# Antibody Fv variants against formate dehydrogenase subunit delta

The target was formate dehydrogenase subunit delta from Pseudonocardia, possibly a single domain of it.

Target sequence: MKREESSIPTNVRMANDLAPYVRHFPAAVAHVELAEYLRRYWDSRMRLALFAQIDADQSGSDPLVLAAVALLRGQGTSLPDGP

Starting Fv, with heavy (HC) and light (LC) chains each numbered sequentially: VH: QVQLVQSGAEVKKPGSSVKVSCKASGGTSSVDVDGWVRQAPGQGLEWVGSVILLNGKTNYARKFQGRVTITADKSSNIAYMELTSLRFEDTAVYYCARELSRIRYIGGKIVYERNVVWGQGTTVTVSS VL: QSALTQPPSASGSPGQSVTISCTGTYNDIEDSDDVSWYQQHAGKVPKLMIFEVNQRPSGVPDRFSGSKSGNTASLTVSGLQAEDEADYYCSSATDNGTRYVFGGGTKLTVL

This is the structural model for those sequences.
């Protein structure tokens, strides 16, 4: 059930809006692509605010956003490739 | 490994336009950026603009706003920079550059890697 | 006129350390998360040496290091070698990361 969009915190809403751009990637890597985008194009203040908003309530967050944030915080699954 | 090959040198008259192409080969990622940097003879590097491959978002240096258009075609892996209303001071080598960024685990820690691959440069000479 | 100010030249003898400065505005340097340094040998394309103030790309030796304090970023090259002779450019992501600016460049000579 959809709730009012205004009940979703701003950084969560902005991150959710990015998820469609990565859904076409293979399932194993879509969240990695999103995490890389957030790391590159969101500054540290924006990322920290996103983390705090998710820590307060995960229910408004796209599953890809949750997985990307877990990766950025070192809580994610193994990356598809290392050196 | 990503390689960038640019179109050949151009000689143009003032007031005309030039369109430089940059073909990439090798792997790509959604965070890759096609940036454009020029270097006038004997001068330093100057940023012209960029396009983010994921969403096509462009940004241009203020001095080029209104005269430059940067595009990328993800299906062909070719980026373009078009500069209009050419002036003598636009004479320069124009480089495309692709920023490659990756998140990796090393020793249980997140490591953010970045590198930049440059095209060979395209000389644009504006002369009458 | 470059947005970022670098000394036009710097020099040192083999084995010494040299620091190249890059001064800008608050928005260009102090508030930027992404100050980078590029090396360019004569006739060659530039090479990224430092990104995000103090991070080295894979393959860049650890004798290259970066820092910033206030509106000034610095590149330090320690243990100078002949092959370090090149032009060095700082750059920063400015206007909340939407635009980039370069310094005017510093010619490093190894004596």
């Amino acid at each position: 059930m959809k709730r009012e969009e205004s009940s979703i915190p701003t950084n969560v809403r902005m991150a959710n809006d990015l998820a469609p751009y990565v859904r076409h990637f293979p399932a194993a890597v879509a969240h990695v692509e999103l995490a890389e985008y957030l790391r590159r194009y969101w500054d540290s203040r924006m990322r920290l605010a996103l983390f705090a908003q998710i820590d307060a309530d995960q229910s408004g967050s796209d599953p890809l956003v949750l997985a990307a944030v877990a990766l950025l915080r070192g809580q994610g699954t193994s990356l598809p490739d290392g050196p | 490994q990503v390689q960038l090959v640019q179109s050949g040198a151009e000689v143009k008259k003032p007031g005309s336009s030039v369109k430089v192409s940059c073909k990439a080969s090798g792997g790509t990622s959604s965070v890759d950026v096609d940036g454009w940097v020029r270097q006038a003879p004997g001068q330093g590097l100057e940023w012209v603009g960029s396009v983010i491959l994921l969403n096509g978002k462009t940004n241009y240096a203020r001095k080029f706003q209104g005269r430059v258009t940067i595009t990328a075609d993800k299906s062909s892996n070719i980026a373009y920079m078009e500069l209009t209303s050419l002036r003598f001071e636009d004479t320069a080598v124009y480089y495309c550059a692709r920023e490659l960024s990756r998140i990796r685990y090393i020793g249980g820690k997140i490591v953010y890697e970045r590198n930049v691959v440059w095209g060979q440069g395209t000389t644009v000479t504006v002369s009458s | 006129q470059s947005a970022l100010t670098q000394p036009p030249s710097a020099s040192g003898s083999p084995g010494q350390s040299v620091t190249i400065s890059c001064t800008g505005t608050y928005n260009d340097i102090e508030d930027s998360d992404d100050v980078s340094w590029y090396q360019q040998h004569a006739g060659k394309v530039p090479k990224l040496m430092i990104f995000e103030v103090n991070q080295r790309p894979s393959g860049v030796p650890d004798r290259f290091s970066g820092s910033k304090s206030g509106n000034t970023a610095s590149l330090t090259v320690s243990g100078l070698q002949a092959e370090d002779e090149a032009d060095y450019y700082c750059s920063s992501a400015t206007d909340n990361g939407t635009r980039y600016v370069f310094g005017g460049g510093t010619k490093l000579t190894v004596l």

All structures and binding effects described here were predicted by computation, and none was measured.

## LC aspartate 34 to asparagine

Changing LC aspartate 34 to asparagine ranked worse than the starting design, which served as the first baseline. LC Asp34, in CDR-L1, had only grazed target Arg40, yet its neutral counterpart left the complex without a reliable pose. The negative charge may have helped accommodate that arginine even without close contact.

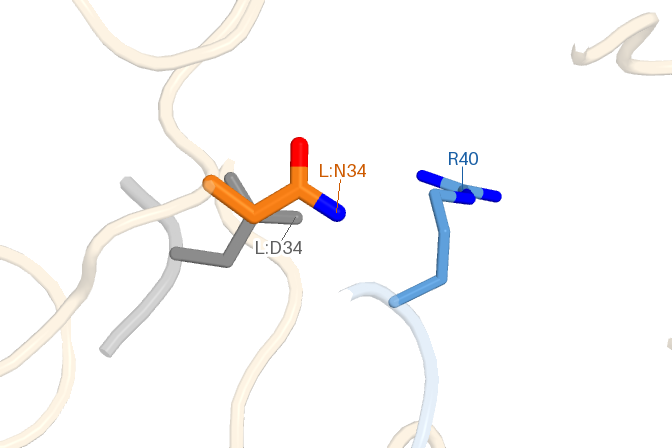
LC aspartate 34 to asparagine beside target Arg40, with the old side chain gray, the new one orange and the target blue. Dashes in these pictures mark polar contacts in a single prediction; only those that persist from model to model count as bonds in the text.

## HC arginine 102 to phenylalanine

HC arginine 102 to phenylalanine was computed to be unfavorable. The CDR-H3 arginine had lain at the edge of target Glu36, and the variant could not be placed with confidence. An aromatic ring would offer that acid no charge complement, although so marginal a contact explained little.

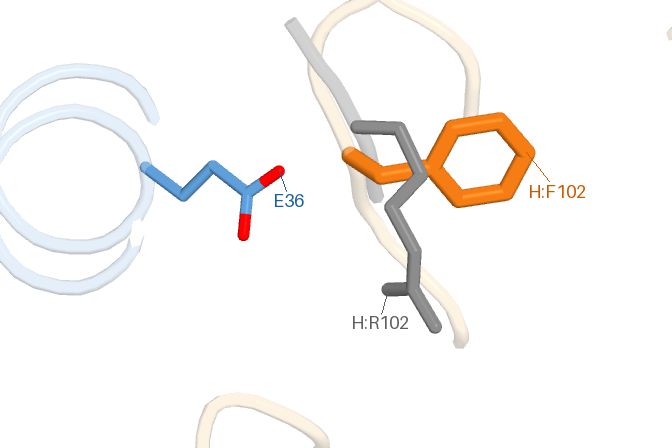
HC arginine 102 to phenylalanine, with target Glu36.

## HC serine 101 to tryptophan and HC isoleucine 103 to tyrosine

Together, HC serine 101 to tryptophan and HC isoleucine 103 to tyrosine ranked far worse. HC Ser101 had brushed target Glu36 and Arg40, while HC Ile103 had rested against Ala35 and Glu36, with a backbone hydrogen bond to the latter. No dependable pose emerged. The added bulk may have crowded this helix, but neither edit could be blamed individually.

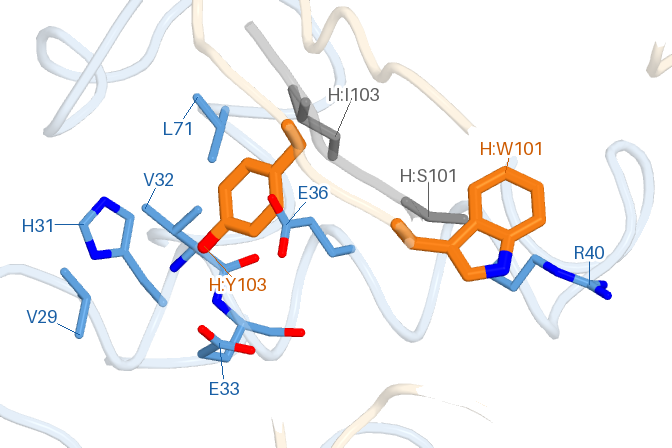
HC serine 101 to tryptophan and HC isoleucine 103 to tyrosine, laid onto the earlier pose near target Val32, Glu36 and Arg40.

## LC aspartate 31 to leucine

LC aspartate 31 to leucine left the ranking about level, and the baseline was retained. The CDR-L1 aspartate had formed a salt bridge with target Arg45, whereas leucine made no lasting contact. A hydrogen bond from HC Tyr105 to the target Gly76 backbone also disappeared. Both interactions therefore seemed dispensable.

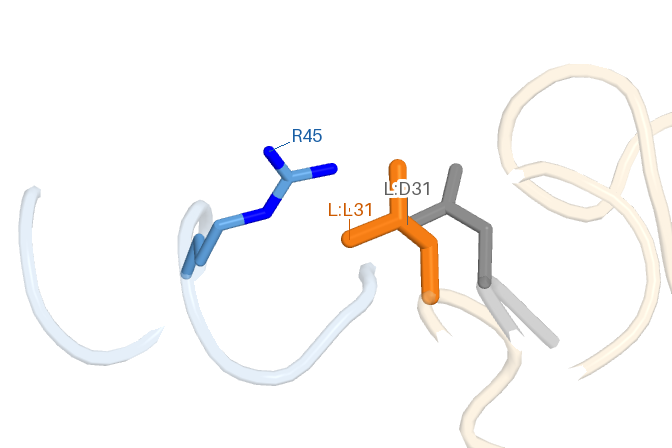
LC aspartate 31 to leucine, with target Arg45.

## HC arginine 104 to lysine and LC aspartate 34 to asparagine

The variant combining HC arginine 104 to lysine with LC aspartate 34 to asparagine ranked worse. HC Arg104 had skimmed target loop residues Leu79, Gly82 and Pro83, and LC Asp34 had bordered Arg40. The resulting pose was uncertain. Because the LC edit had been unfavorable alone, the charge-conserving lysine could not be judged.

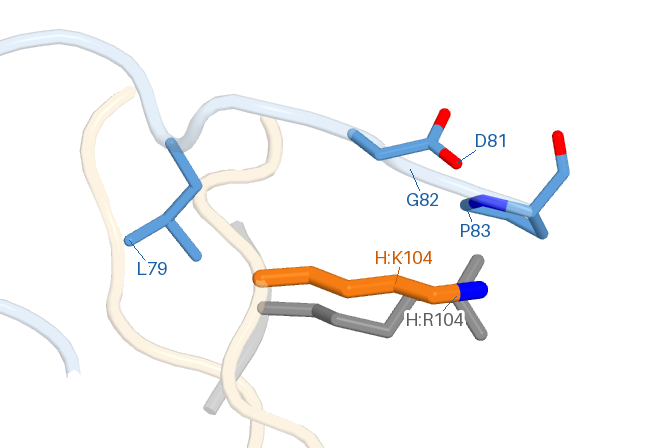
HC arginine 104 to lysine, laid onto the earlier pose near target Leu79, Gly82 and Pro83.

## HC leucine 54 to tryptophan and HC glutamate 99 to aspartate

Pairing HC leucine 54 to tryptophan with HC glutamate 99 to aspartate was computed to be strongly unfavorable. HC Leu54, in CDR-H2, had lain against target Tyr21 and Tyr37, and HC Glu99, in CDR-H3, had formed a salt bridge with Arg40. The variant had no trustworthy pose. The indole may have been too large, the shorter acid may have fallen short, or both.

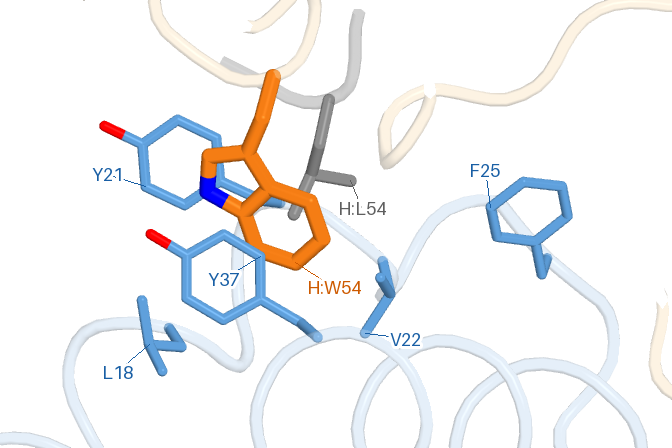
HC leucine 54 to tryptophan, with target Tyr21, Val22 and Tyr37.

## HC valine 33 to glutamine

HC valine 33 to glutamine ranked better and became the baseline. Like valine, the CDR-H1 glutamine lay against target Tyr41. Nearby, HC Leu54 gained contact with target Val22, and HC Asn55 with Tyr37. The longer, polar side chain may have let CDR-H2 settle more closely onto the target.

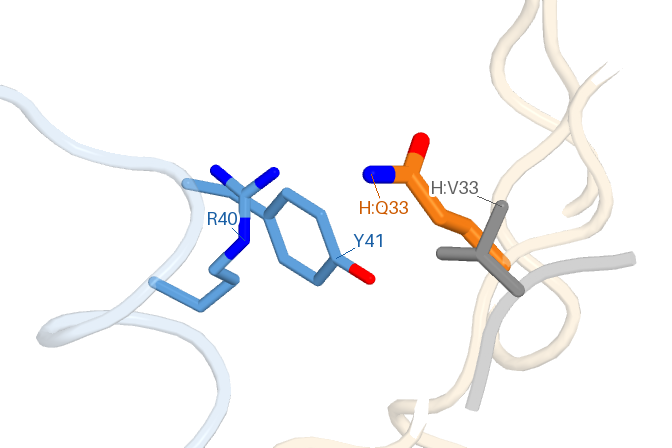
HC valine 33 to glutamine, with target Arg40 and Tyr41.

## HC asparagine 55 to tyrosine and LC glutamate 52 to alanine

A variant carrying HC asparagine 55 to tyrosine and LC glutamate 52 to alanine ranked far worse. HC Asn55 had contacted target Tyr21 and hydrogen-bonded to Tyr37, while LC Glu52, in CDR-L2, had paired with Arg39. The complex could no longer be modelled confidently. Either a bulky ring among the tyrosines or the removal of an acid could have been responsible.

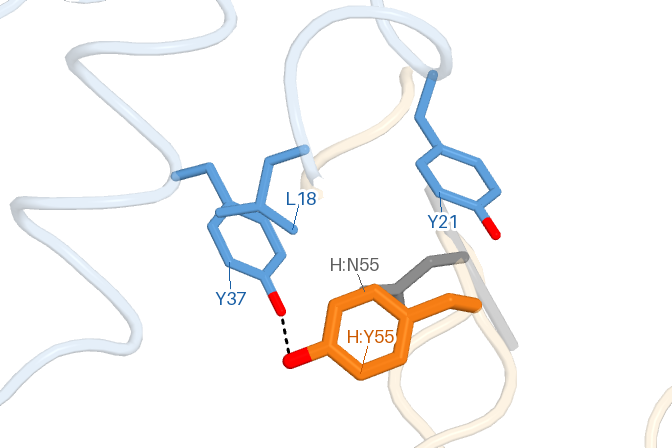
HC asparagine 55 to tyrosine, with target Leu18, Tyr21 and Tyr37.

## HC glutamate 99 to arginine

On its own, HC glutamate 99 to arginine was computed to be highly unfavorable. The glutamate had lain along target Arg40 and formed a salt bridge with it, and the variant yielded no credible pose. Reversing the charge probably turned attraction into repulsion, in a spot where HC Arg114 already supplied a positive charge.

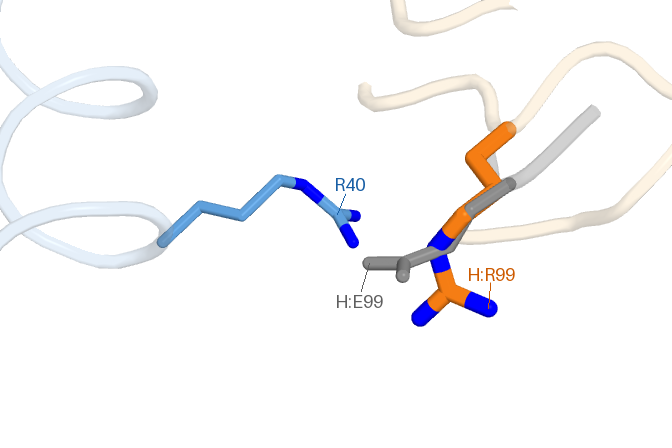
HC glutamate 99 to arginine, with target Arg40.

## HC isoleucine 103 to tryptophan and LC glycine 97 to arginine

The combination of HC isoleucine 103 to tryptophan and LC glycine 97 to arginine was computed to be favorable, and both were carried forward. The tryptophan kept contact with target Ala35 and Glu36 and reached Arg39, Leu71 and Leu72, giving up Leu79 and the backbone bond to Glu36. In CDR-L3, where glycine had made no stable contact, LC Arg97 hydrogen-bonded to the backbone of target Arg39 and Arg40 and lay against Tyr41 and Asp43, despite like charges nearby at Arg39, Arg40 and Arg47.

Elsewhere, HC Gln33 gained a backbone bond to target Tyr41, LC Asp33 met Asp43, and LC Asn96 switched its hydrogen bond from Arg45 to Asp43. HC Ser29 lost its bond to target Glu33. Broader coverage by the indole and backbone bonding by the arginine were both plausible, inseparable contributions.

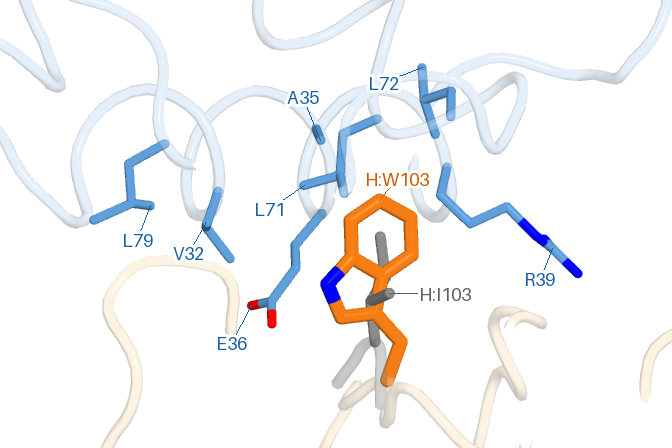
HC isoleucine 103 to tryptophan, with target Ala35, Glu36, Arg39, Leu71 and Leu72.

## HC arginine 114 to serine

Replacing HC arginine 114 with serine ranked far worse. The CDR-H3 arginine had lain against target Arg40 despite their like charges, and serine made no persistent contact. HC Val31 gained a backbone bond to Arg40, but LC Asp34 lost the salt bridge it had by then formed with that residue, and LC Asp33 and LC Asn96 lost contacts with target Asp43. The long side chain may have held Arg40 in position for the LC.

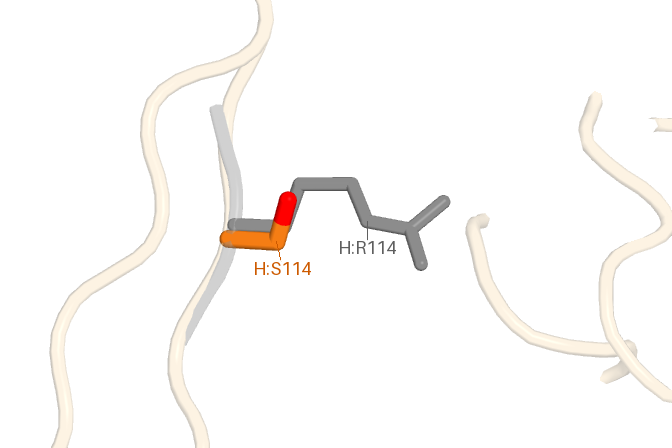
HC arginine 114 to serine, with the old binder laid onto the new pose and no target residue near enough to draw.

## HC serine 30 to asparagine and HC tyrosine 112 to aspartate

HC serine 30 to asparagine with HC tyrosine 112 to aspartate was computed to be unfavorable. HC position 30 traded a hydrogen bond to target Glu33 for contact with Phe25. HC Asp112 touched target Arg39, as the tyrosine had, and added a salt bridge. That new charge pair apparently did not offset the loss of the serine's bond, the aromatic ring, or both.

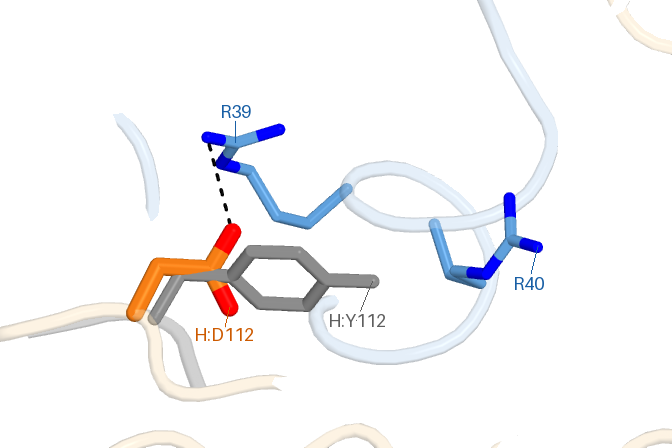
HC tyrosine 112 to aspartate, with target Arg39 and Arg40.

## HC tyrosine 105 to threonine

HC tyrosine 105 to threonine was computed to be roughly neutral and was not kept. The CDR-H3 tyrosine had no consistent contact in this baseline, and threonine only grazed target Leu79. HC Trp103 gained a backbone bond to target Glu36. Little seemed to depend on having a ring here.

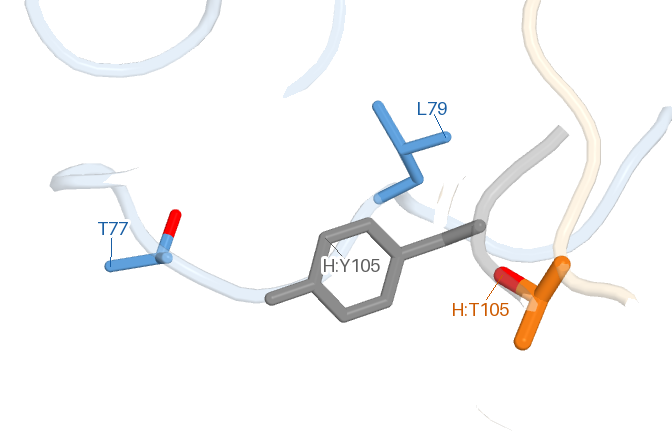
HC tyrosine 105 to threonine, with target Thr77 and Leu79.

## HC glutamine 33 to asparagine

Shortening HC glutamine 33 to asparagine ranked better, giving a new baseline. Both residues lay against target Tyr41, but the glutamine's hydrogen bond had involved backbone, whereas asparagine bonded through its side chain. The shorter amide was probably better placed to meet the tyrosine.

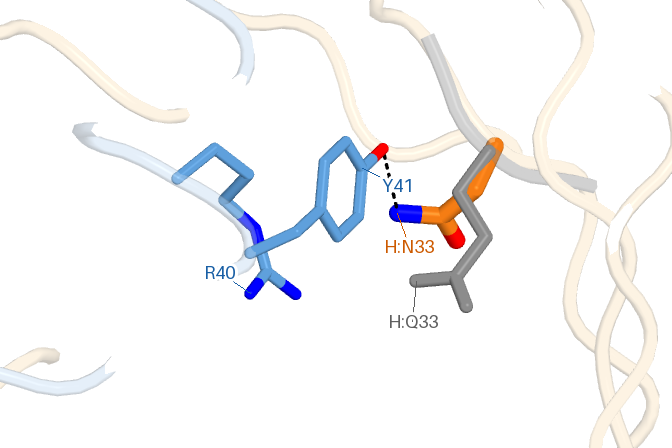
HC glutamine 33 to asparagine, with target Arg40 and Tyr41.

## HC asparagine 55 to phenylalanine

HC asparagine 55 to phenylalanine was computed to be markedly unfavorable. The ring touched target Tyr21, Val22 and Tyr37 but could not preserve the hydrogen bond to Tyr37. Although HC Ser30 gained contact with target Phe25, HC Leu54 lost Val22 and Tyr37, and HC Asn33 no longer lay against Tyr41. The ring seemed to displace its neighbors, as the earlier tyrosine might also have done.

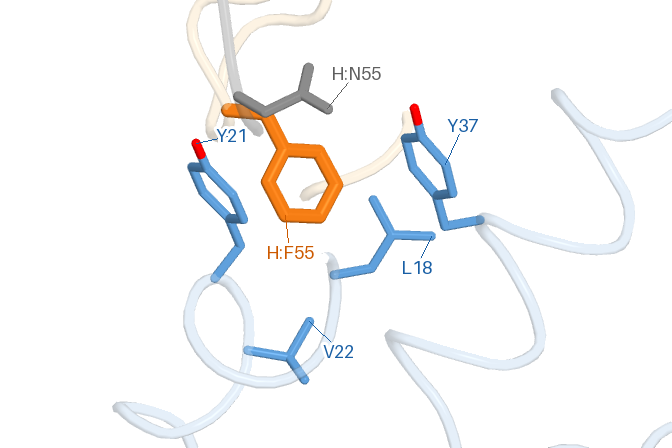
HC asparagine 55 to phenylalanine, with target Tyr21, Val22 and Tyr37.

## HC valine 31 to leucine

With HC valine 31 changed to leucine, the design ranked far worse. The CDR-H1 leucine kept the valine's contacts with target Glu36, Tyr37 and Tyr41, and added Glu33 and a backbone bond to Arg40. However, HC Ser30 lost its bond to Glu33, HC Asn55 lost packing against Tyr37, and HC Trp103 shifted from Glu36 toward Val29, Val32 and Glu33. A slightly longer side chain apparently disturbed the fit along this helix.

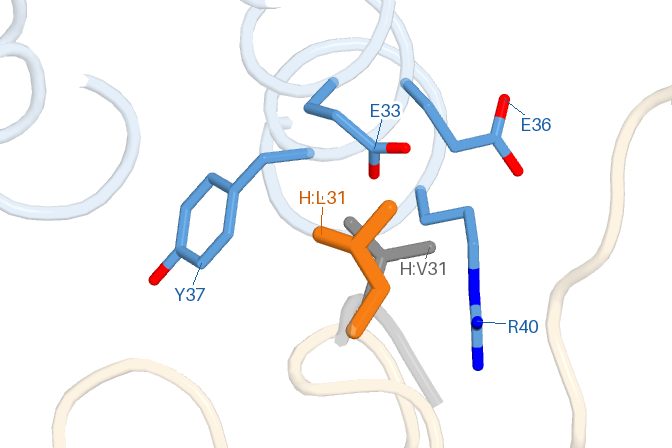
HC valine 31 to leucine, with target Glu33, Glu36, Tyr37 and Arg40.

## HC tryptophan 103 to asparagine and LC aspartate 31 to methionine

HC tryptophan 103 to asparagine plus LC aspartate 31 to methionine ranked about the same, so the baseline stood. HC Asn103 retained target Glu36 and Arg39, including the backbone bond to Glu36, but lost Ala35 and Leu72. HC Ile110 also lost target Leu79. LC Met31 replaced the Arg45 salt bridge with nonpolar contact and a backbone bond. Either the indole was dispensable or the methionine compensated.

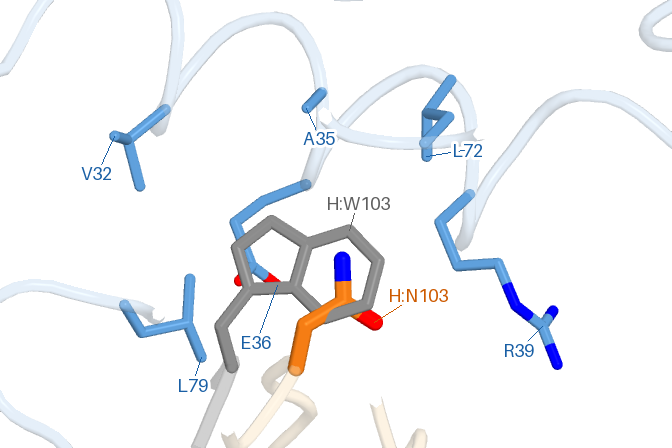
HC tryptophan 103 to asparagine, with target Ala35, Glu36, Arg39 and Leu72.

## HC isoleucine 52 to phenylalanine

HC isoleucine 52 to phenylalanine ranked far worse. The CDR-H2 isoleucine had touched target Tyr37 and Tyr41, whereas phenylalanine reached only Tyr41. HC Asn33 lost its hydrogen bond to Tyr41, and HC Leu54 and HC Asn55 lost packing against Val22 and Tyr37, respectively, while LC Asn96 gained contact with Asp43. The ring was probably too large for this close-fitting patch.

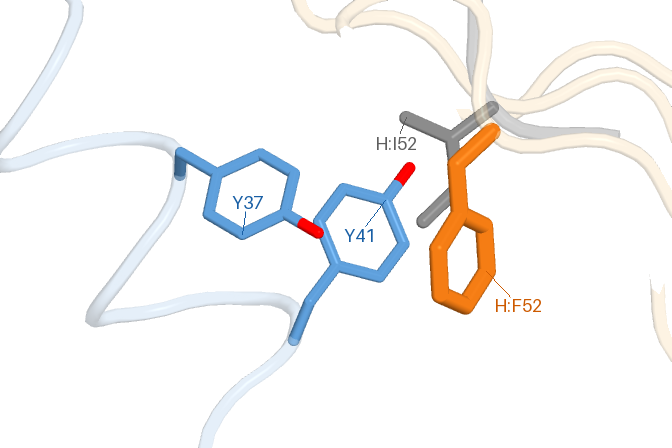
HC isoleucine 52 to phenylalanine, with target Tyr37 and Tyr41.

## Final design and target preferences

The best design carried HC valine 33 to asparagine (by way of glutamine), HC isoleucine 103 to tryptophan and LC glycine 97 to arginine. It ranked far better than the start, with a confidently predicted interface.

Final sequence: VH: QVQLVQSGAEVKKPGSSVKVSCKASGGTSSVDNDGWVRQAPGQGLEWVGSVILLNGKTNYARKFQGRVTITADKSSNIAYMELTSLRFEDTAVYYCARELSRWRYIGGKIVYERNVVWGQGTTVTVSS VL: QSALTQPPSASGSPGQSVTISCTGTYNDIEDSDDVSWYQQHAGKVPKLMIFEVNQRPSGVPDRFSGSKSGNTASLTVSGLQAEDEADYYCSSATDNRTRYVFGGGTKLTVL

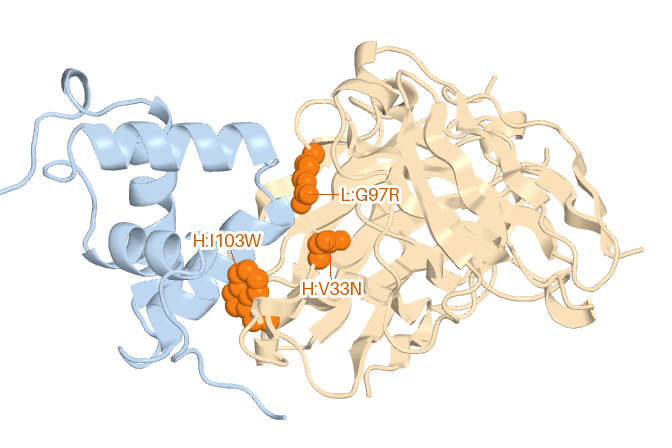
The final complex, with the target pale blue, the binder pale orange and side chains that differ from the start as orange spheres.

The predicted interface centered on the target's helical stretch from Glu33 to Tyr41. Around target Tyr21, Tyr37 and Tyr41, the predictions favored compact side chains: aliphatic HC Val31, HC Ile52 and HC Leu54, and short, hydrogen-bonding amides at HC Asn33 and HC Asn55. Target Arg40 was best served by the acids HC Glu99 and LC Asp34, with the long HC Arg114 alongside.

HC Trp103 against the helix and LC Arg97 bonding to its backbone were favored as a pair, though the tryptophan was not shown to be essential. Keeping HC Ser30 at target Glu33, and LC Glu52 and HC Tyr112 at Arg39, was supported only by combined edits. HC position 105 and LC position 31 appeared tolerant.

The predictions argued against enlarging HC positions 31, 52 or 55, neutralizing or reversing the acids near target Arg40, and replacing HC Arg102 with an aromatic ring. They also disfavored truncating HC Arg114 to relieve an apparent charge conflict, and adding contacts at one position at the expense of its neighbors' fit.